Q: A proline sits in a loop at the edge of a leucine-rich patch on the target, a PIN domain-containing protein from Cyanobacteriota. The target sequence is: MYLLDTDHLTILERGGQDAQILLARLSNINPNEVVATTIVTYEEQTRGWLSFMAKSRSLEAQVEAYQKLQQHIVNFCSIPVIGFETPAAAIFQNLKKTYPRLGPMDLKIAAIVIANNATLLTRNMSDFSKIKDLKAEDWTINSP

The starting minibinder is: QPPPTDGEKYMLVFSAILAGLRYARSGTPRDRRAFDRAAARAKYAVRRDPVLLDFLEKFVRRIN

Computed backbone of the complex, before any changes:
């Protein structure tokens, strides 16, 4: 099971070289693997679009902002989402005690990933690599 | 209609990959139809993009 973080989804939505690398890797995945994202990633992206809308002052900018928000709904209609449930909440409590300087949203993502025995796909290796028992990989770069 | 942006192309191919993986696990006619629809939409959107078309066609062959 692979769970995409916010940065991996944003890269797909933006396009370009990084998106090409990510998509090539996804196209070669073993067909029995599950690819999804977390409800916390959905929350982070939703907050980002709501913040973008709040900064859109002209009617022309608001038209664009609502179109992007509508596209956000469409994109998530096809992406499986893993919830934040009781097993992940228990793991999150322990992670918060062990890693008090890491952001609570990142720790919730990590908790979901660990609870599902998954691998997190993220660019934030500097923070996520610190967490014991978390498998994290960056699929937006060429293999080291 | 205007041509799709790069991001729109990549998201359509990604959606086809997700639908294909779901069908490979379930084997159901419902998931096959969802995969066929997603693949057809992606193929049309990327029809002038040989890199994305190659990724999509390679993936469709693996699922078939």
């Amino acid at each position: 099971m692979y769970l995409l973080d916010t940065d991996h989804l944003t890269i797909l939505e933006r396009g370009g070289q990084d998106a090409q690398i990510l998509l090539a890797r996804l196209s070669n995945i073993n067909p029995n693997e599950v690819v999804a994202t977390t409800i916390v990633t959905y929350e982070e992206q939703t907050r980002g679009w709501l913040s973008f809308m709040a900064k859109s002052r002209s009617l022309e900018a608001q038209v664009e902002a609502y179109q992007k928000l509508q596209q956000h709904i469409v994109n998530f209609c096809s992406i499986p989402v893993i919830g934040f449930e009781t097993p992940a909440a228990a793991i999150f409590q322990n992670l918060k005690k062990t890693y008090p300087r890491l952001g609570p949203m990142d720790l919730k993502i990590a908790a979901i990933v660990i609870a599902n025995n998954a691998t997190l796909l993220t660019r934030n290796m500097s923070d996520f690599s610190k967490i014991k028992d978390l498998k994290a990989e960056d699929w937006t770069i060429n293999s080291p | 209609q205007p041509p799709p942006t790069d991001g729109e192309k990549y998201m359509l191919v990604f959606s086809a990959i997700l639908a294909g993986l779901r069908y490979a696990r379930s084997g159901t006619p419902r998931d096959r139809r969802a995969f066929d629809r997603a693949a057809a939409r992606a193929k049309y959107a990327v029809r002038r993009d040989p890199v994305l078309l190659d990724f999509l066609e390679k993936f469709v062959r693996r699922i078939n």

How do they meet?

A: The binder's first helix lies along that patch and reaches the proline, Pro31, while its third helix runs beside target residues Gln20 to Ile29. These structures and all effects on binding are computed rather than measured, so they may be mistaken.

Q: Is binding enhanced by valine in place of the binder's Arg25?

A: No, predicted binding is essentially unaltered. Arginine touches target Asn32 and Val34 and hydrogen-bonds to the Glu33 backbone. Valine keeps only Asn32, suggesting the other contacts add little. The start remains the running best.

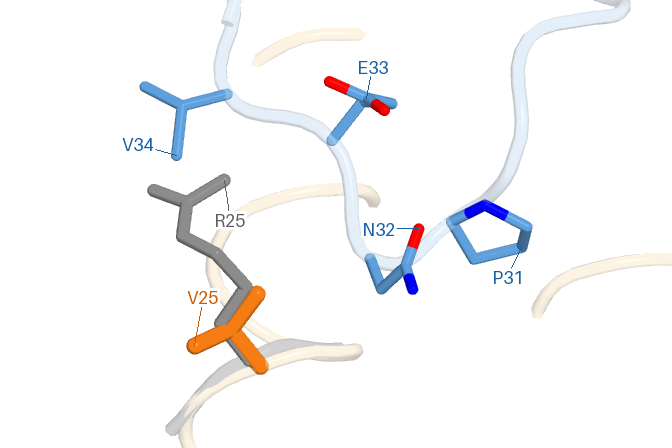
Valine (orange) in place of binder Arg25 (gray), with target Pro31, Asn32, Glu33 and Val34 in blue. Here and below, any dashes link polar atoms that lie close in one sampled model; the text follows the consensus of the predictions, so the two can differ.

Q: Does histidine in place of binder Val51 tend to improve or spoil binding?

A: It tends to improve predicted binding, and this design becomes the running best. Valine rests against target Gln20, whereas histidine finds no lasting partner. Elsewhere, binder Phe14 gains target Leu23 and binder Ser15 loses its hydrogen bond to target Ser78. These mixed shifts leave the gain unexplained.

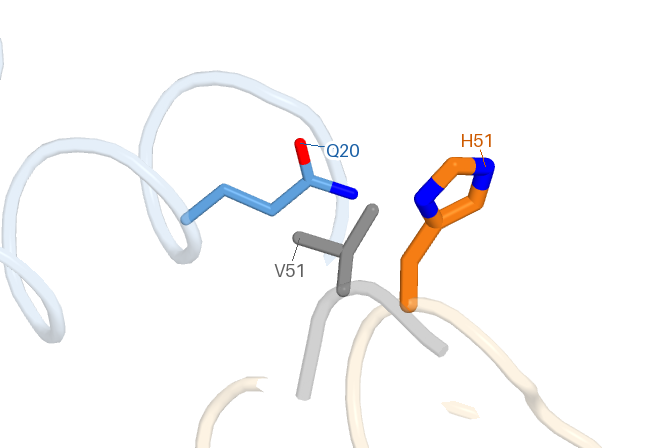
Histidine in place of binder Val51, with target Gln20.

Q: In what direction, if any, would leucine in place of binder Ala24 move binding?

A: It stays put in the predictions. Both side chains touch target Pro31, and the extra bulk reaches no new partner. Alanine stays.

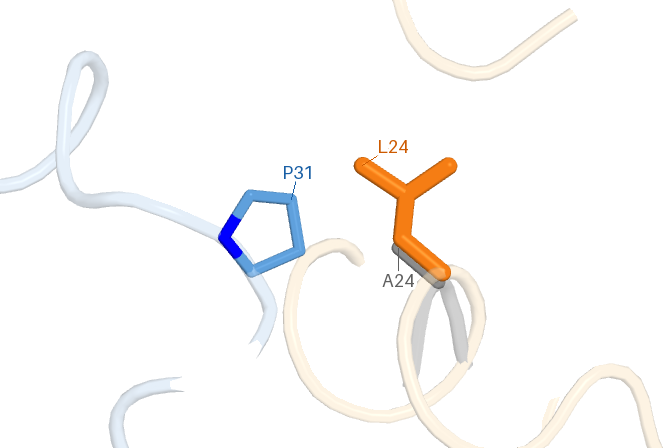
Leucine in place of binder Ala24, with target Pro31.

Q: Would serine in place of binder Tyr10 count as affinity-maturing?

A: Yes, it matures predicted affinity, and serine joins His51 in the running best. Tyrosine lies across target Gly15, Ala19, Gln20 and Leu23, hydrogen-bonding to Gln20. Serine instead bonds to the target's Leu12 backbone. Binder Asp6 now meets target Gly15, and binder Gly7 forms a backbone-to-backbone hydrogen bond with target Arg14. Removing the ring probably lets this end of the helix settle closer.

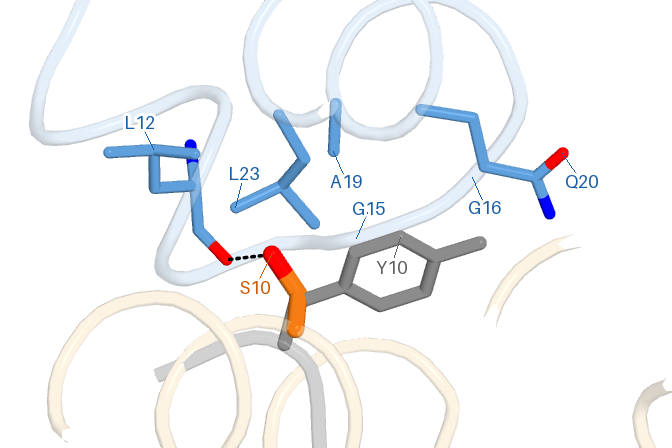
Serine in place of binder Tyr10, with target Leu12, Gly15, Ala19, Gln20 and Leu23.

Q: On this background, does valine in place of Arg25 make the binder weaker?

A: No, computed binding is about unchanged. Contact moves from target Val34 to Pro31 and Asn32, apparently an even trade along that loop. Arginine stays.

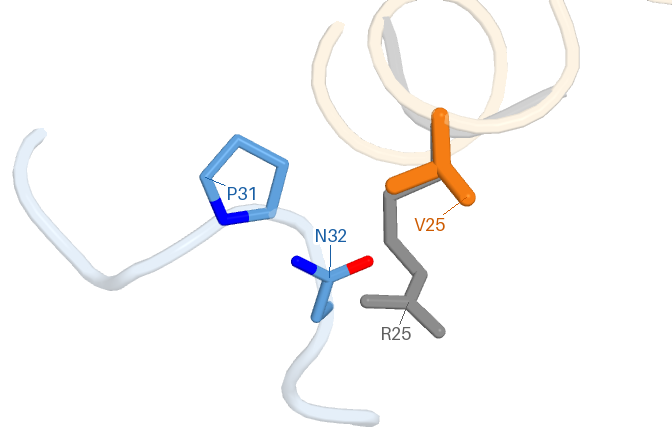
Valine in place of binder Arg25, with target Pro31 and Asn32 and the old binder laid onto the new pose.

Q: Is binding enhanced by threonine in place of binder Leu18?

A: No, it is predicted to be essentially unaltered, so leucine stays. Leucine nestles against target Val35, Ile79 and Pro80. Threonine keeps only Pro80, but binder Met11 picks up target Leu9 and Ile79, which may compensate.

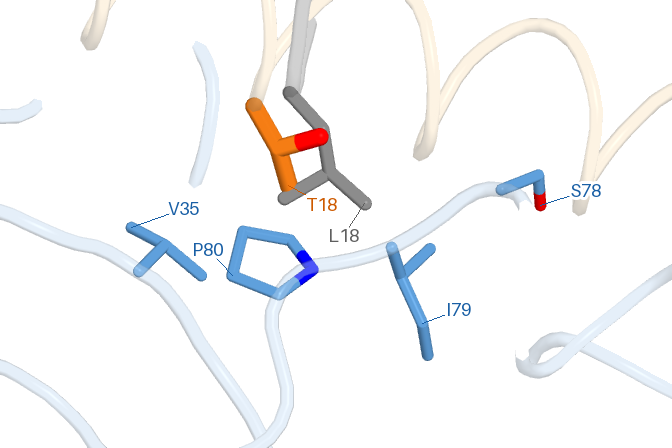
Threonine in place of binder Leu18, with target Val35, Ser78, Ile79 and Pro80.

Q: Does glycine in place of binder Leu18 improve or spoil binding?

A: It spoils predicted binding severely and is dropped. Glycine loses leucine's hold on target Val35, Ile79 and Pro80. Threonine still covers part of this nonpolar surface, whereas glycine probably leaves a gap, and its flexibility may also destabilize the helix.

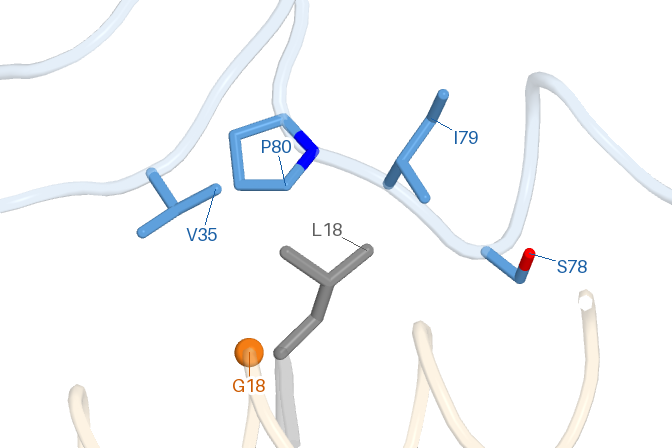
Glycine in place of binder Leu18, with target Val35, Ser78, Ile79 and Pro80.

Q: Which way, if any, would leucine in place of binder Gly7 move binding?

A: Sharply downward in the predictions, so glycine stays. Leucine touches target Glu13 and Arg14, but the backbone bond to Arg14 disappears. So do binder Asp6's contact with target Gly15 and binder Ser10's bond to target Leu12. The branched side chain seems to wedge the helix away from the loop.

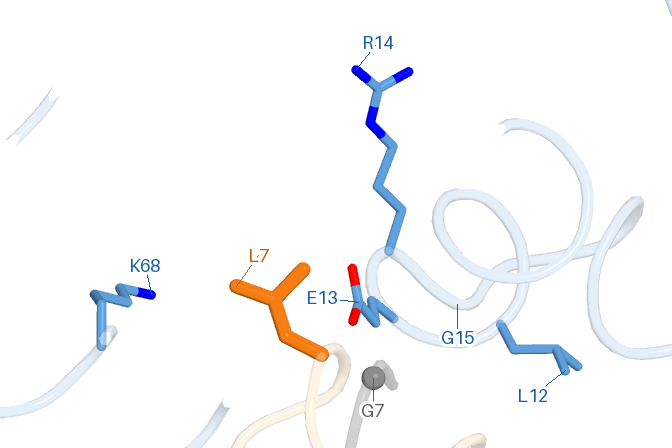
Leucine in place of binder Gly7, with target Leu12 through Gly15 and Lys68.

Q: Would tyrosine in place of binder Gly7 mature affinity?

A: No, it erodes predicted affinity and is not kept. Tyrosine also forfeits the backbone bond to target Arg14. However, it touches target Glu13 and Gln71 and hydrogen-bonds to Gln71 and Asn75, which may explain why it costs less than leucine.

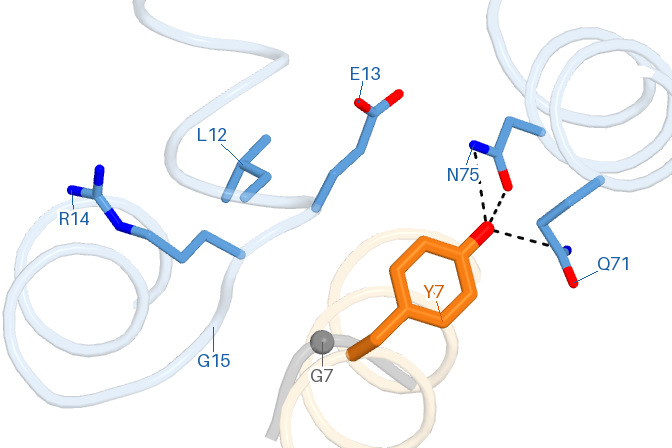
Tyrosine in place of binder Gly7, with target Glu13, Arg14, Gln71 and Asn75.

Q: Does valine in place of Arg62 make the binder weaker?

A: No, modelled binding holds about level, and the running best stands. Arginine hydrogen-bonds to the backbone of target Ser27, Asn28 and Ile29, while valine leans on target Pro31. Exposed hydrogen bonds compete with water, so a nonpolar contact may be worth as much.

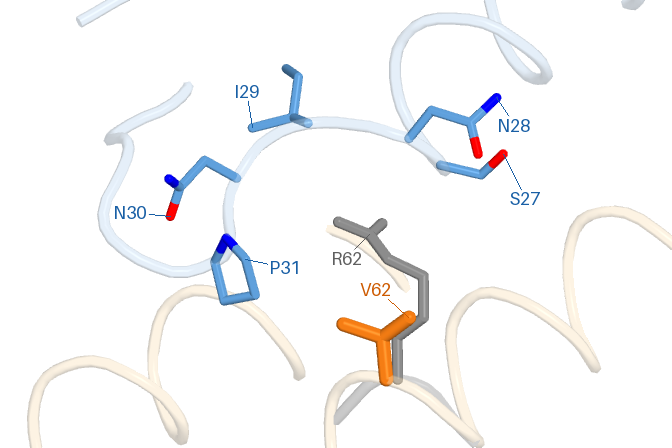
Valine in place of binder Arg62, with target Ser27 through Pro31.

Q: Is binding enhanced by isoleucine in place of binder Arg62?

A: No, the prediction is again essentially unaltered. Isoleucine gives up the same hydrogen bonds, keeps touching target Asn28 and adds Pro31. Arginine stays, though either chemistry appears to suit this spot.

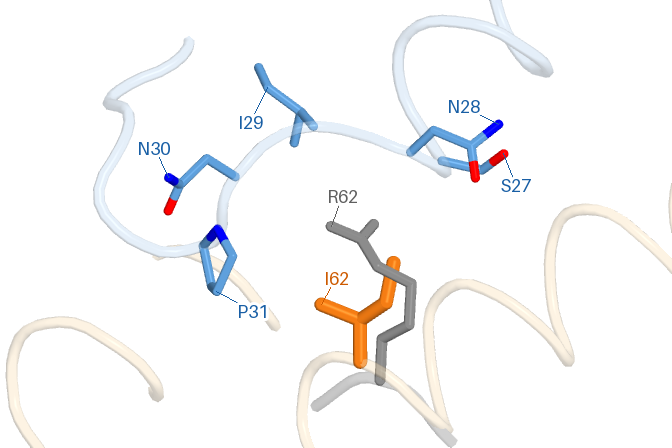
Isoleucine in place of binder Arg62, with target Ser27 through Pro31.

Q: Does alanine in place of binder Phe14 tend to improve or spoil binding?

A: It seems to do neither in the predictions. The ring sits among target Leu4, Leu9, Leu12, Leu26 and Ile79, while alanine only grazes Leu12 and Leu23. The contacts do not explain why losing so much packing is tolerated. Phenylalanine stays.

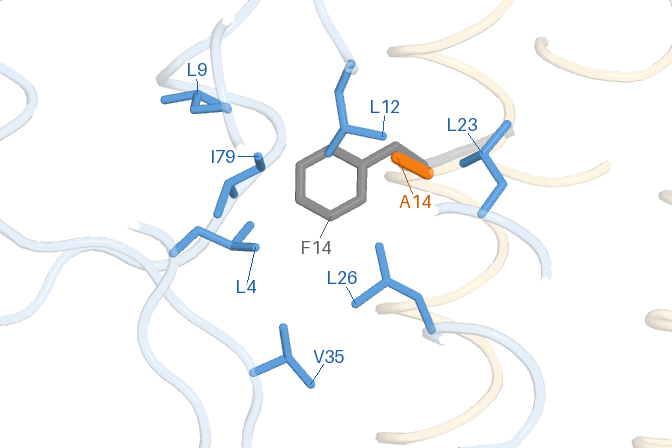
Alanine in place of binder Phe14, with target Leu4, Leu9, Leu12, Leu23, Leu26 and Ile79.

Q: In what direction would alanine in place of binder Val13 move binding?

A: Predicted binding stays put, and valine remains. Both residues touch target Leu23, so a methyl group appears sufficient.

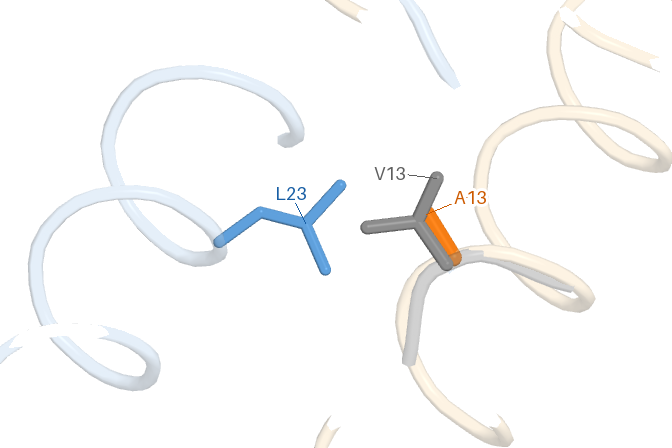
Alanine in place of binder Val13, with target Leu23.

Q: Would alanine in place of binder Lys58 be an affinity-maturing swap?

A: No, computed affinity stays flat, and lysine remains. It hydrogen-bonds to target Asn28 in the starting design but has no persistent partner in the running best. Alanine has none either, so there seems little to lose.

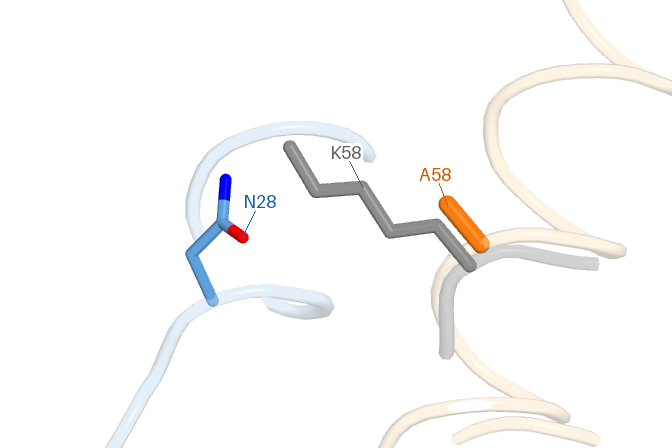
Alanine in place of binder Lys58, with target Asn28.

Q: Does alanine in place of Gly7 make the binder weaker?

A: No, predicted binding is about the same. Alanine touches target Arg14 and preserves the backbone bond that leucine and tyrosine lose, suggesting there is room for a methyl group. The running best keeps glycine.

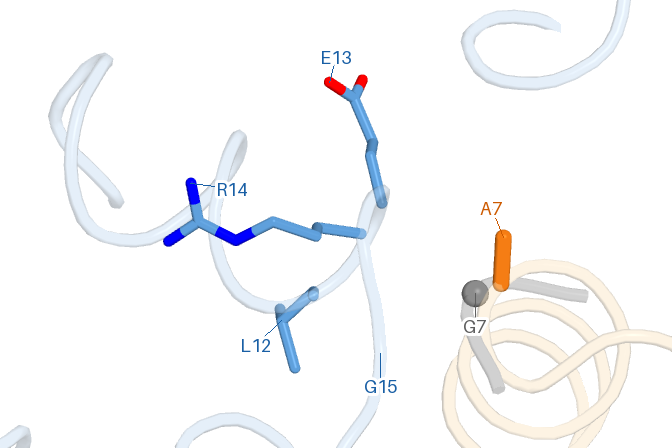
Alanine in place of binder Gly7, with target Leu12 through Gly15.

Q: Is binding enhanced by valine in place of binder His51?

A: Yes, predicted binding is enhanced, and the swap is kept. On this background histidine rests against target Gln20, which valine only brushes. Binder Phe55 gains contact with that glutamine as binder Leu52 loses it, and binder Ser10 trades its bond to target Leu12 for packing. Histidine is favored alongside Tyr10 and valine alongside Ser10, perhaps because removing tyrosine changes the surroundings of target Gln20.

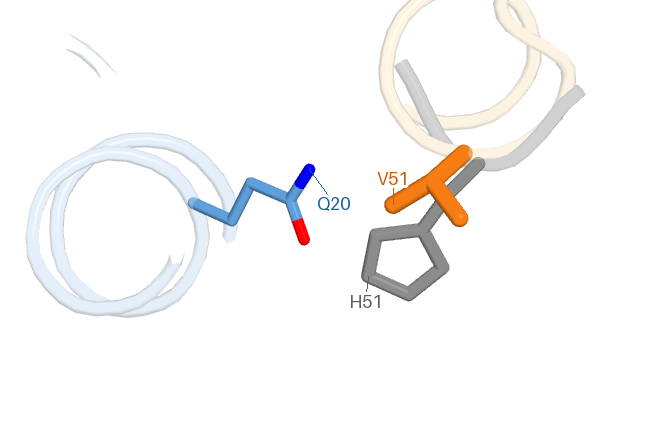
Valine in place of binder His51, with target Gln20.

Q: Which design is best overall?

A: The predictions favor this one: QPPPTDGEKSMLVFSAILAGLRYARSGTPRDRRAFDRAAARAKYAVRRDPVLLDFLEKFVRRIN

It has a confidently modelled interface and is predicted to bind far better than the start. With valine back at position 51, its only difference is serine in place of Tyr10.

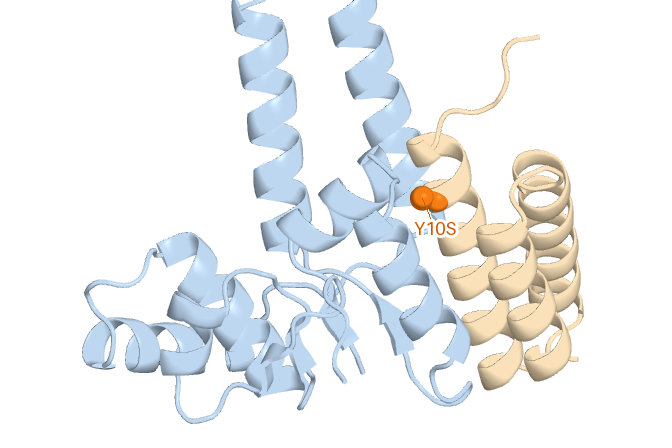
The whole final complex, target pale blue and binder pale orange, with the changed side chain, binder Ser10, as orange spheres.

Q: What does this target want from a binder?

A: The predictions favor a first helix that comes close to the target's Arg14 and Gly15 loop. That means a small residue such as serine at binder position 10, and glycine or alanine at position 7 to preserve the backbone hydrogen bond.

Further along, binder Met11, Phe14, Ile17, Leu18 and Leu21 cover the nonpolar patch, flanked by Phe55 and Phe59. Position 18 needs a side chain that reaches target Pro80, as leucine and threonine do, while positions 13 and 14 each tolerate alanine. The others in that group are supported by modelled contacts alone. Binder positions 24, 25, 58 and 62 accept the swaps tried, and position 51 prefers valine to histidine once Ser10 is present. The predictions disfavor bulk at position 7, tyrosine at 10 and glycine at 18.